# Reading a minibinder interface, mutation by mutation

The target is L-alanyl-D-glutamate peptidase from Priestia.

Target sequence: MSGLSLDKLLKKAENKLQNVHEIVQEKSYELIRQAYKESIFVVITEGFRSIEQQHKLYSKGRATPGSIVTNAKGGYSYHNYGLAFDIALLDDNGEVDWTIDRRWKKAGEIGKRIGLEWGGDWTSLKDYPHFQYTFGLSLSELRSGKKPEKQTEKASRVLIEYGGRGNHVQLIQRMLIHLGYSLSGGADGIFGSSTLKAVKAFQQALYLQVDGIVGPKTLEKLYRNFNKTMF

Starting binder sequence: SLSPLEKAERILVRLRAAERAGDVDDIVVFLVRAMEDLAALKAAARGDPELSREYRRVKRQVKDAFIRIMKKHLL

Modelled complex:
């Protein structure tokens, strides 16, 4: 009768998320909570899958009886590194409902808003249950032993003007250099005098307000011109 | 070190990560590293028809994703 309570769904997920990366666990719990608000009942069916378990799963419909359920050998799935989880959806009776409908697509959209990559978007061998968060690491990197690094502090604002510092400044500098502007320090991530001069020259060339500040209009002109000539 | 095809995989992984990231610094790092790998893939594809097809496929995805990511996250 009450098997569909939020607390029970979250408690069931805890057991399945063992050995899943803590940030990925947090995102999976948020998926369950947000889906529940829309009467979509998410259960986690699998999280971490060892390389041995992956080999066994791969052999189904190949070396052992059954249907082919994965094309990933052991070590070739984000599940093997605790960076993925699979879901199922329950109907109002608490039974698993594998019908791919608006609820599955909505769960996918919720997961994507939270920052997850969703297997339902894949163009080849769609995997509607599957979610992952890669931290930008490829499977090749993970197989070599690379692990997610600690994320930087969350940025609340982006300031691209004289005295600014950071990766966003470096990106601006790389675009300016590509477009032919000279920067004495290169793309060093420090918005100094040479970067200011280059931004003003760009603004003048593009008939923008020449204030040396990379606001929305300057930024859009910059990345569109970069994209057109870089790619 | 990674092979050219492994770098191609890494480019696409980083583009998808940049599209989902909530932090501007992470977005920028993923984009810059993807562009560096794309340049390396271009160099390695010289005289190799299979790598050249892969380079063109990946380049088109970078071109399209770069605009989406810049519009969504850096304004």
């Amino acid at each position: 009768m009450s098997g569909l309570s939020l607390d029970k769904l979250l408690k069931k997920a805890e057991n399945k998320l063992q050995n899943v990366h803590e940030i990925v666990q947090e995102k999976s719990y948020e998926l369950i909570r947000q889906a529940y608000k829309e009467s979509i009942f998410v259960v986690i069916t699998e999280g971490f899958r060892s390389i041995e378990q992956q080999h066994k799963l791969y052999s189904k419909g190949r070396a052992t009886p059954g249907s082919i359920v994965t094309n990933a050998k052991g070590g070739y799935s984000y599940h093997n590194y605790g960076l993925a989880f699979d879901i199922a959806l329950l109907d109002d009776n608490g039974e698993v409902d594998w019908t791919i409908d608006r609820r599955w697509k909505k769960a996918g959209e919720i997961g994507k808003r939270i920052g997850l990559e969703w297997g339902g978007d894949w163009t080849s061998l769609k995997d509607y249950p599957h979610f992952q968060y890669t931290f930008g690491l490829s499977l090749s990197e993970l197989r070599s032993g690379k692990k997610p690094e600690k994320q930087t502090e969350k940025a609340s604002r982006v300031l691209i003007e004289y005295g600014g510092r950071g990766n966003h400044v470096q990106l601006i500098q790389r675009m300016l250099i590509h477009l032919g502007y000279s920067l004495s320090g290169g793309a060093d991530g420090i918005f100094g005098s040479s970067t200011l001069k280059a931004v003003k020259a760009f603004q003048q060339a593009l008939y923008l307000q020449v204030d040396g500040i990379v606001g929305p209009k300057t930024l859009e002109k910059l990345y569109r011109n970069f994209n057109k000539t870089m790619f | 070190s990674l092979s050219p095809l492994e770098k191609a995989e890494r480019i696409l992984v980083r583009l998808r990560a940049a599209e989902r990231a909530g932090d501007v610094d992470d977005i920028v790092v993923f984009l810059v590293r993807a562009m560096e790998d794309l340049a390396a893939l271009k160099a390695a594809a010289r005289g190799d028809p299979e790598l050249s097809r892969e380079y063109r496929r990946v380049k088109r995805q970078v071109k399209d994703a770069f605009i989406r990511i810049m519009k969504k996250h850096l304004l």

However plausible, all structures and binding effects here are computed, not measured.

## F66S

Q: Does the binder mutation F66S weaken or strengthen association with the target?

A: It is predicted to weaken it. On binder helix 3, F66 nestles against target Y223, F226, N227 and F231. Serine only grazes this patch, and the binder shifts, suggesting that these mostly aromatic neighbours need a large nonpolar partner. The start remains the working design.

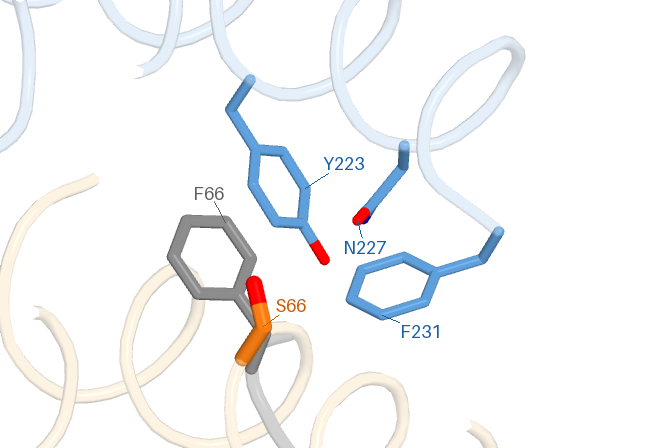
F66S by target Y223, N227 and F231, with the old binder overlaid on the new pose (old side chain gray, new orange, target blue). Dashes in these pictures mark polar contacts in a single prediction; the discussion ignores those that don't recur across predictions.

## R20V/K71A/L74H

Q: Does R20V/K71A/L74H make the association less stable?

A: Yes, the modelled association is less stable. Binder R20 loses the charge that pairs with target D121, and histidine replaces a leucine skimming target L171 and L219. Removing like-charge pairings with target K112 and R224 apparently cannot compensate. No reliable pose emerges to apportion blame.

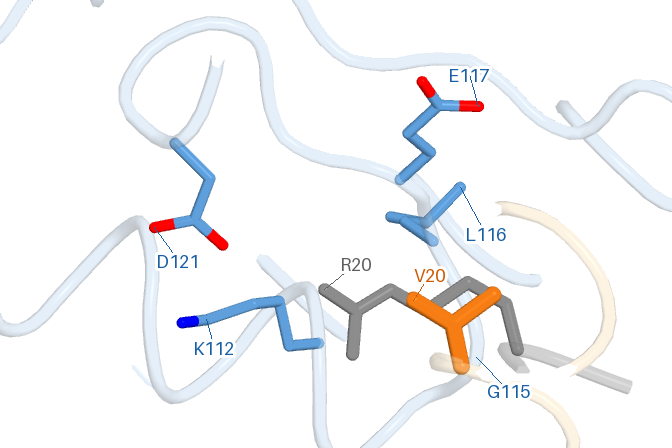
R20V near target K112, E117 and D121.

## A17E/F66A/M70F

Q: So if I introduce A17E/F66A/M70F, does binding go down?

A: Yes, predicted binding drops. Binder F70 reaches target M175, L219 and Y223, but A66 only brushes Y223, and E17 finds no lasting partner. Losing the ring at 66 is the likely cost, as with F66S.

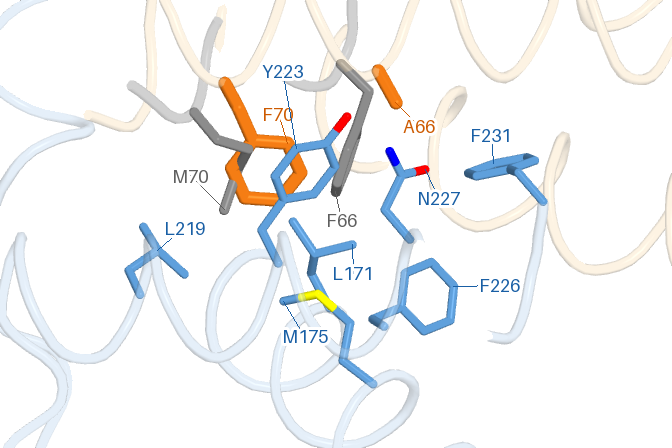
M70F and F66A among target M175, L219, Y223 and F226.

## R14N/R20D/I67Y

Q: In which direction does R14N/R20D/I67Y shift affinity?

A: Neither; predicted affinity is about unchanged. The binder gives up salt bridges to target E141 and D121, while its new Y67 rests on target Y223 and makes a backbone hydrogen bond with it. Either those bridges matter little or the gains offset them.

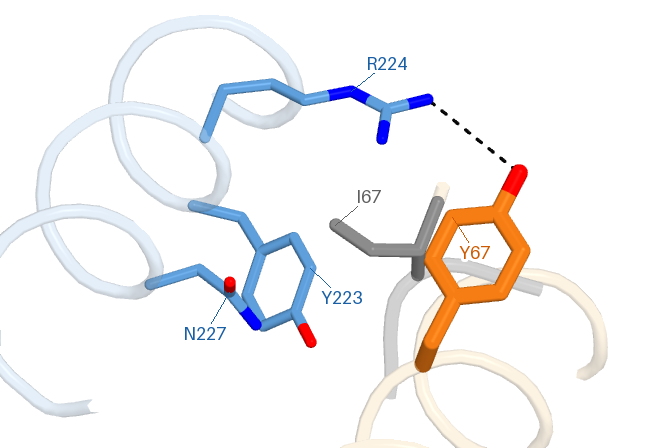
I67Y beside target Y223, R224 and N227.

## A17I/K63V/I67S

Q: Does A17I/K63V/I67S weaken or strengthen the association?

A: It weakens it in the prediction. In the working design, K63 and I67 together engage target Y223, N227 and F231. Valine and serine offer less reach and favor helices less, which may matter, but the new pose is too uncertain to tell.

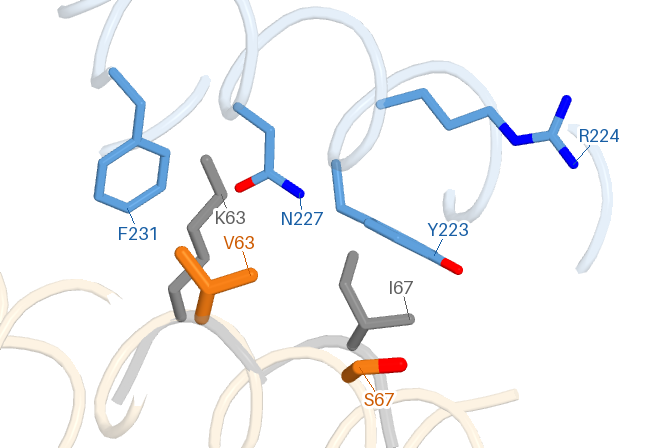
I67S and K63V near target Y223, N227 and F231.

## V13Y/V28Y/E36Q

Q: Does V13Y/V28Y/E36Q make the complex less stable?

A: Yes, computed stability falls. Binder V13 lies against target G136, L137 and S138, and V28 against target N167, H168 and L171. Tyrosines may crowd these sites, while Q36 lacks the charge to pair with target R174. Without a dependable pose, each remains a suspect.

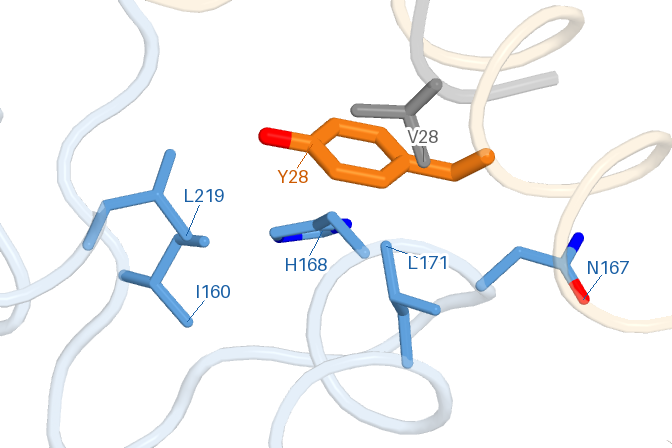
V28Y by target N167, H168 and L171.

## E36F

Q: If I introduce E36F alone, does binding go down?

A: Yes, predicted binding drops sharply. On binder helix 2, E36 forms a salt bridge with target R174. Phenylalanine substitutes uncharged bulk, and the binder can no longer be placed reliably. Together with the E36Q design, this suggests that the acid matters.

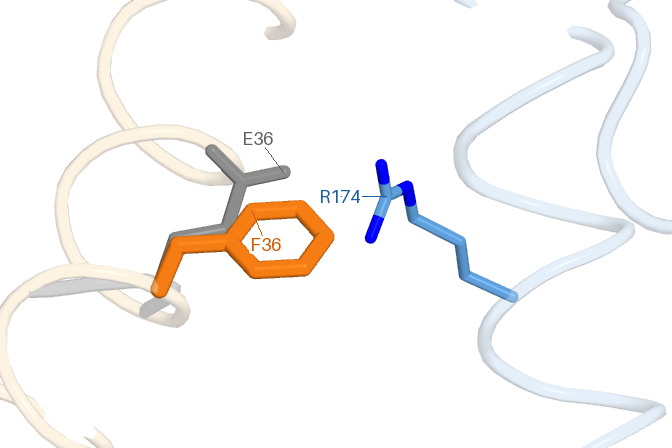
E36F by target R174, with the variant overlaid on the earlier pose.

## R10Q/R16M/F66W

Q: Which way does R10Q/R16M/F66W move affinity?

A: Neither way; expected affinity is similar. Binder helix 1 loses its salt bridges to target E141 and E117. Binder W66 keeps the aromatic contacts, reaches target L171 and M175, and hydrogen-bonds to N227. A large ring seems acceptable here, though its effect is not isolated.

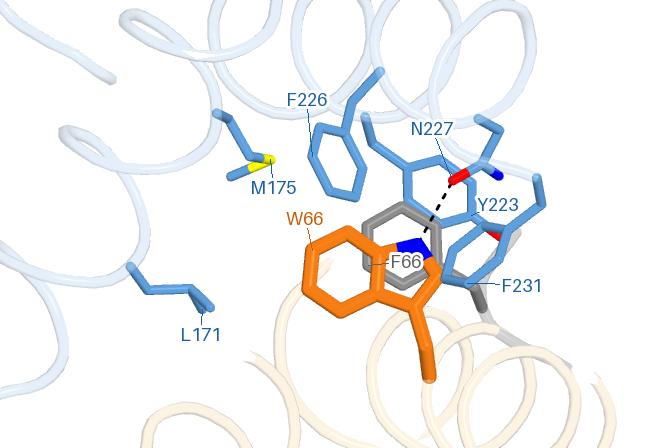
F66W among target L171, M175, Y223, F226, N227 and F231.

## V13Y/V28H/F66D

Q: Does V13Y/V28H/F66D weaken or strengthen the association?

A: It is predicted to weaken it greatly. Aspartate replaces the binder ring facing target Y223, F226 and F231, where burying a charge should be costly. Both valine replacements add bulk and may contribute; there is no trustworthy pose to check.

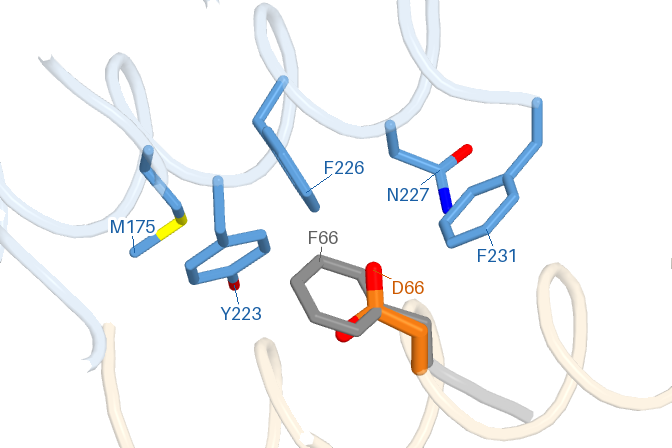
F66D by target Y223, F226 and F231, with the variant overlaid on the earlier pose.

## R16Y

Q: Does R16Y make the association less stable?

A: Yes, modelled stability declines. Binder R16 pairs with target E117, whereas Y16, in a shifted pose, leans on target K11 and hydrogen-bonds to E14. Salt bridges both form and break elsewhere, so the contacts give no simple explanation.

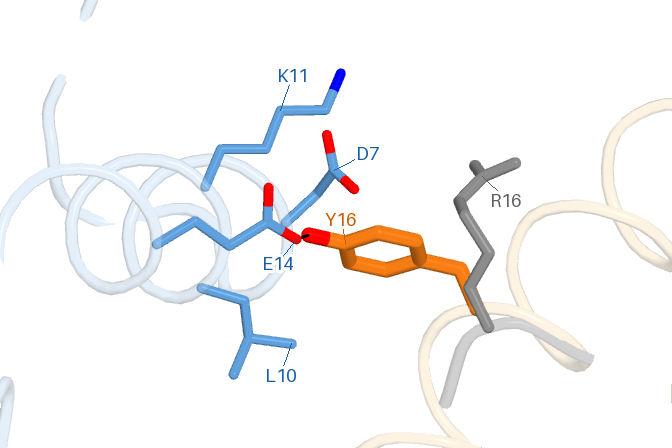
R16Y near target K11 and E14, with the old binder overlaid on the new pose.

## V32E

Q: So if I introduce V32E, does binding go down?

A: No, predicted binding holds steady. Binder position 32 trades packing against target R174 for a salt bridge with it. The cost of taking charges out of water may cancel the gain. The start is still the working design.

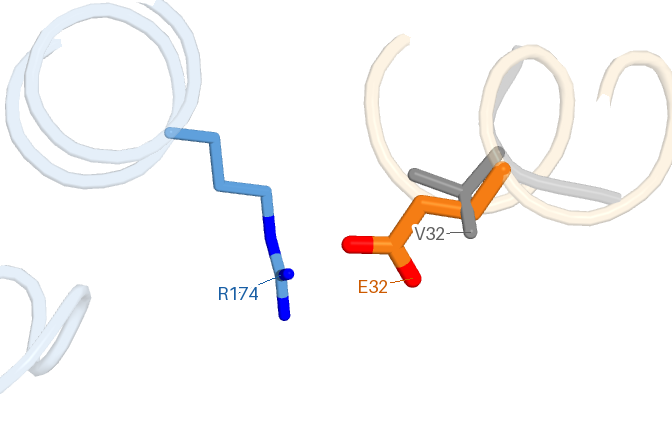
V32E by target R174, with the old binder overlaid on the new pose.

## M35I

Q: In which direction does M35I shift affinity?

A: Upward; predicted affinity rises greatly. On binder helix 2, M35 touches target F226 and F231, while isoleucine keeps only F226. The binder resettles, losing helix 1 contacts with target S140 and E141 but bringing its V32, F66 and L75 against target Q170, M175 and Y223, respectively. The shorter, branched side chain may let helices 2 and 3 seat better. This becomes the working design.

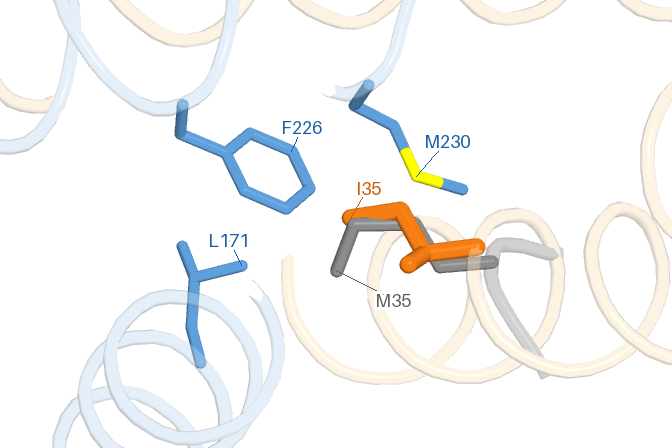
M35I near target L171, F226 and M230, with the old binder overlaid on the new pose.

## D26R/V29G/A39I

Q: Does adding D26R/V29G/A39I weaken or strengthen the association?

A: It strengthens the modelled association. Binder I39 reaches target M230, a nonpolar contact that alanine lacks. G29 retains little of valine's contact with target N167, perhaps making room for binder D25, which now hydrogen-bonds there. Position 26 has no stable partner before or after. Credit cannot be divided, and all three join the working design.

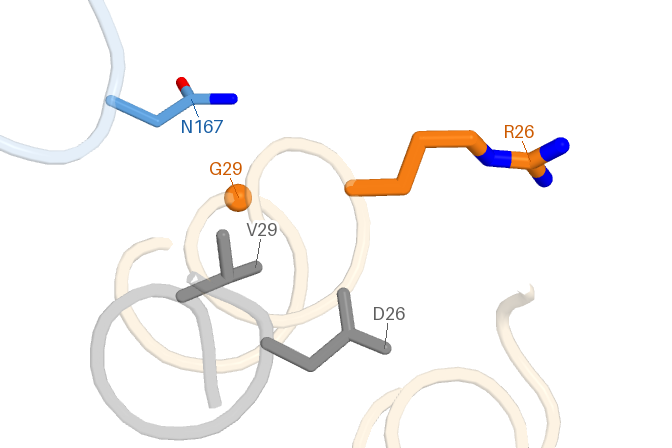
V29G and D26R with target N167.

## S52E

Q: Does S52E make the complex less stable?

A: No, computed stability is about the same. Neither serine nor glutamate at this site on binder helix 3 holds contact with the target, which probably explains the indifference. The working design keeps S52.

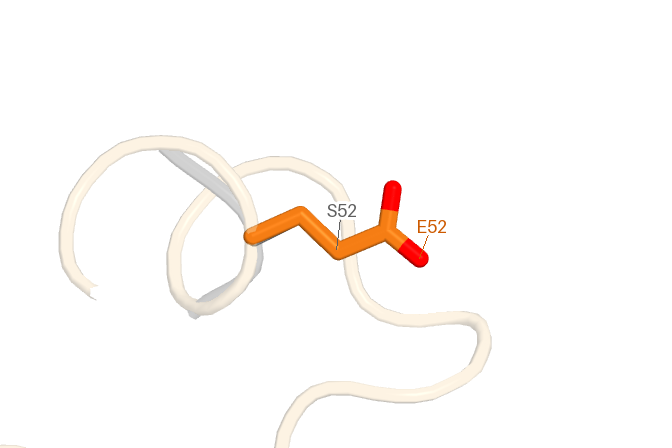
S52E, with the old binder overlaid on the new pose and no target residue close enough to draw.

## I11T

Q: If I introduce I11T, does binding go down?

A: No, predicted binding goes up. Neither residue at this helix 1 site engages the target steadily. Elsewhere, binder L31 gains contact with target L171, while binder M70 leaves target M175. The effect may be indirect, as the contacts do not explain it. I11T joins the working design.

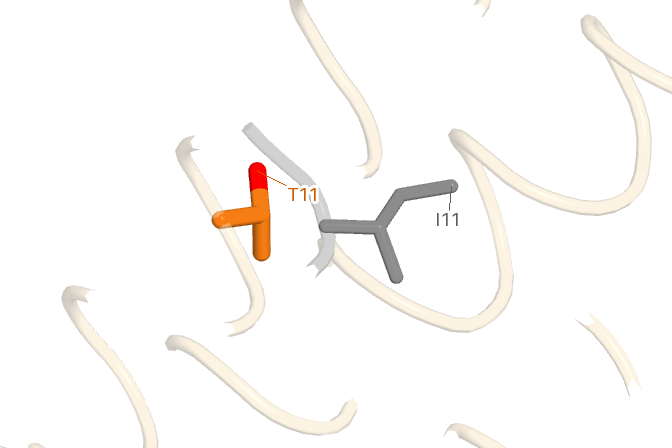
I11T, with the old binder overlaid on the new pose and no target residue close enough to draw.

## What this target wants

The best design overall carries I11T/D26R/V29G/M35I/A39I and is predicted to bind far better than the start, with a confidently modelled interface.

Final sequence: SLSPLEKAERTLVRLRAAERAGDVDRIVGFLVRAIEDLIALKAAARGDPELSREYRRVKRQVKDAFIRIMKKHLL

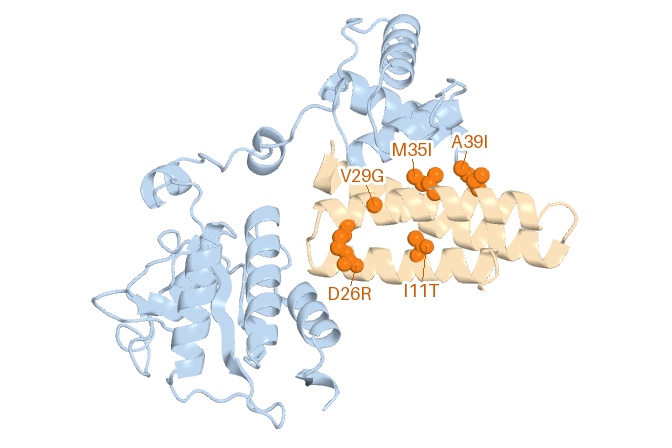
The final complex, target pale blue and binder pale orange, with side chains that differ from the start as orange spheres.

The predictions favor an interface carried by binder helices 2 and 3. They prefer a large aromatic residue at 66, facing target M175, Y223, F226 and F231, and an acid at 36 to pair with target R174. At 35, against target F226, isoleucine fares much better than methionine.

Nonpolar side chains surround these positions in the best model. Binder V28, L31 and V32 cover target L171; binder L38, I39 and V62 meet the target's M230 and F231 patch; and binder M70 and L75 rest on target L219 and Y223. Binder D25 adds hydrogen bonding to target N167.

The predictions disfavor small or charged residues at 66, phenylalanine at 36 and tyrosine at 16. Rings at 13 and 28 also look risky, though they appear only alongside other mutations. The starting salt bridges of helix 1 seem dispensable, yet that helix still matters: threonine is favored over isoleucine at 11 without any steady target contact.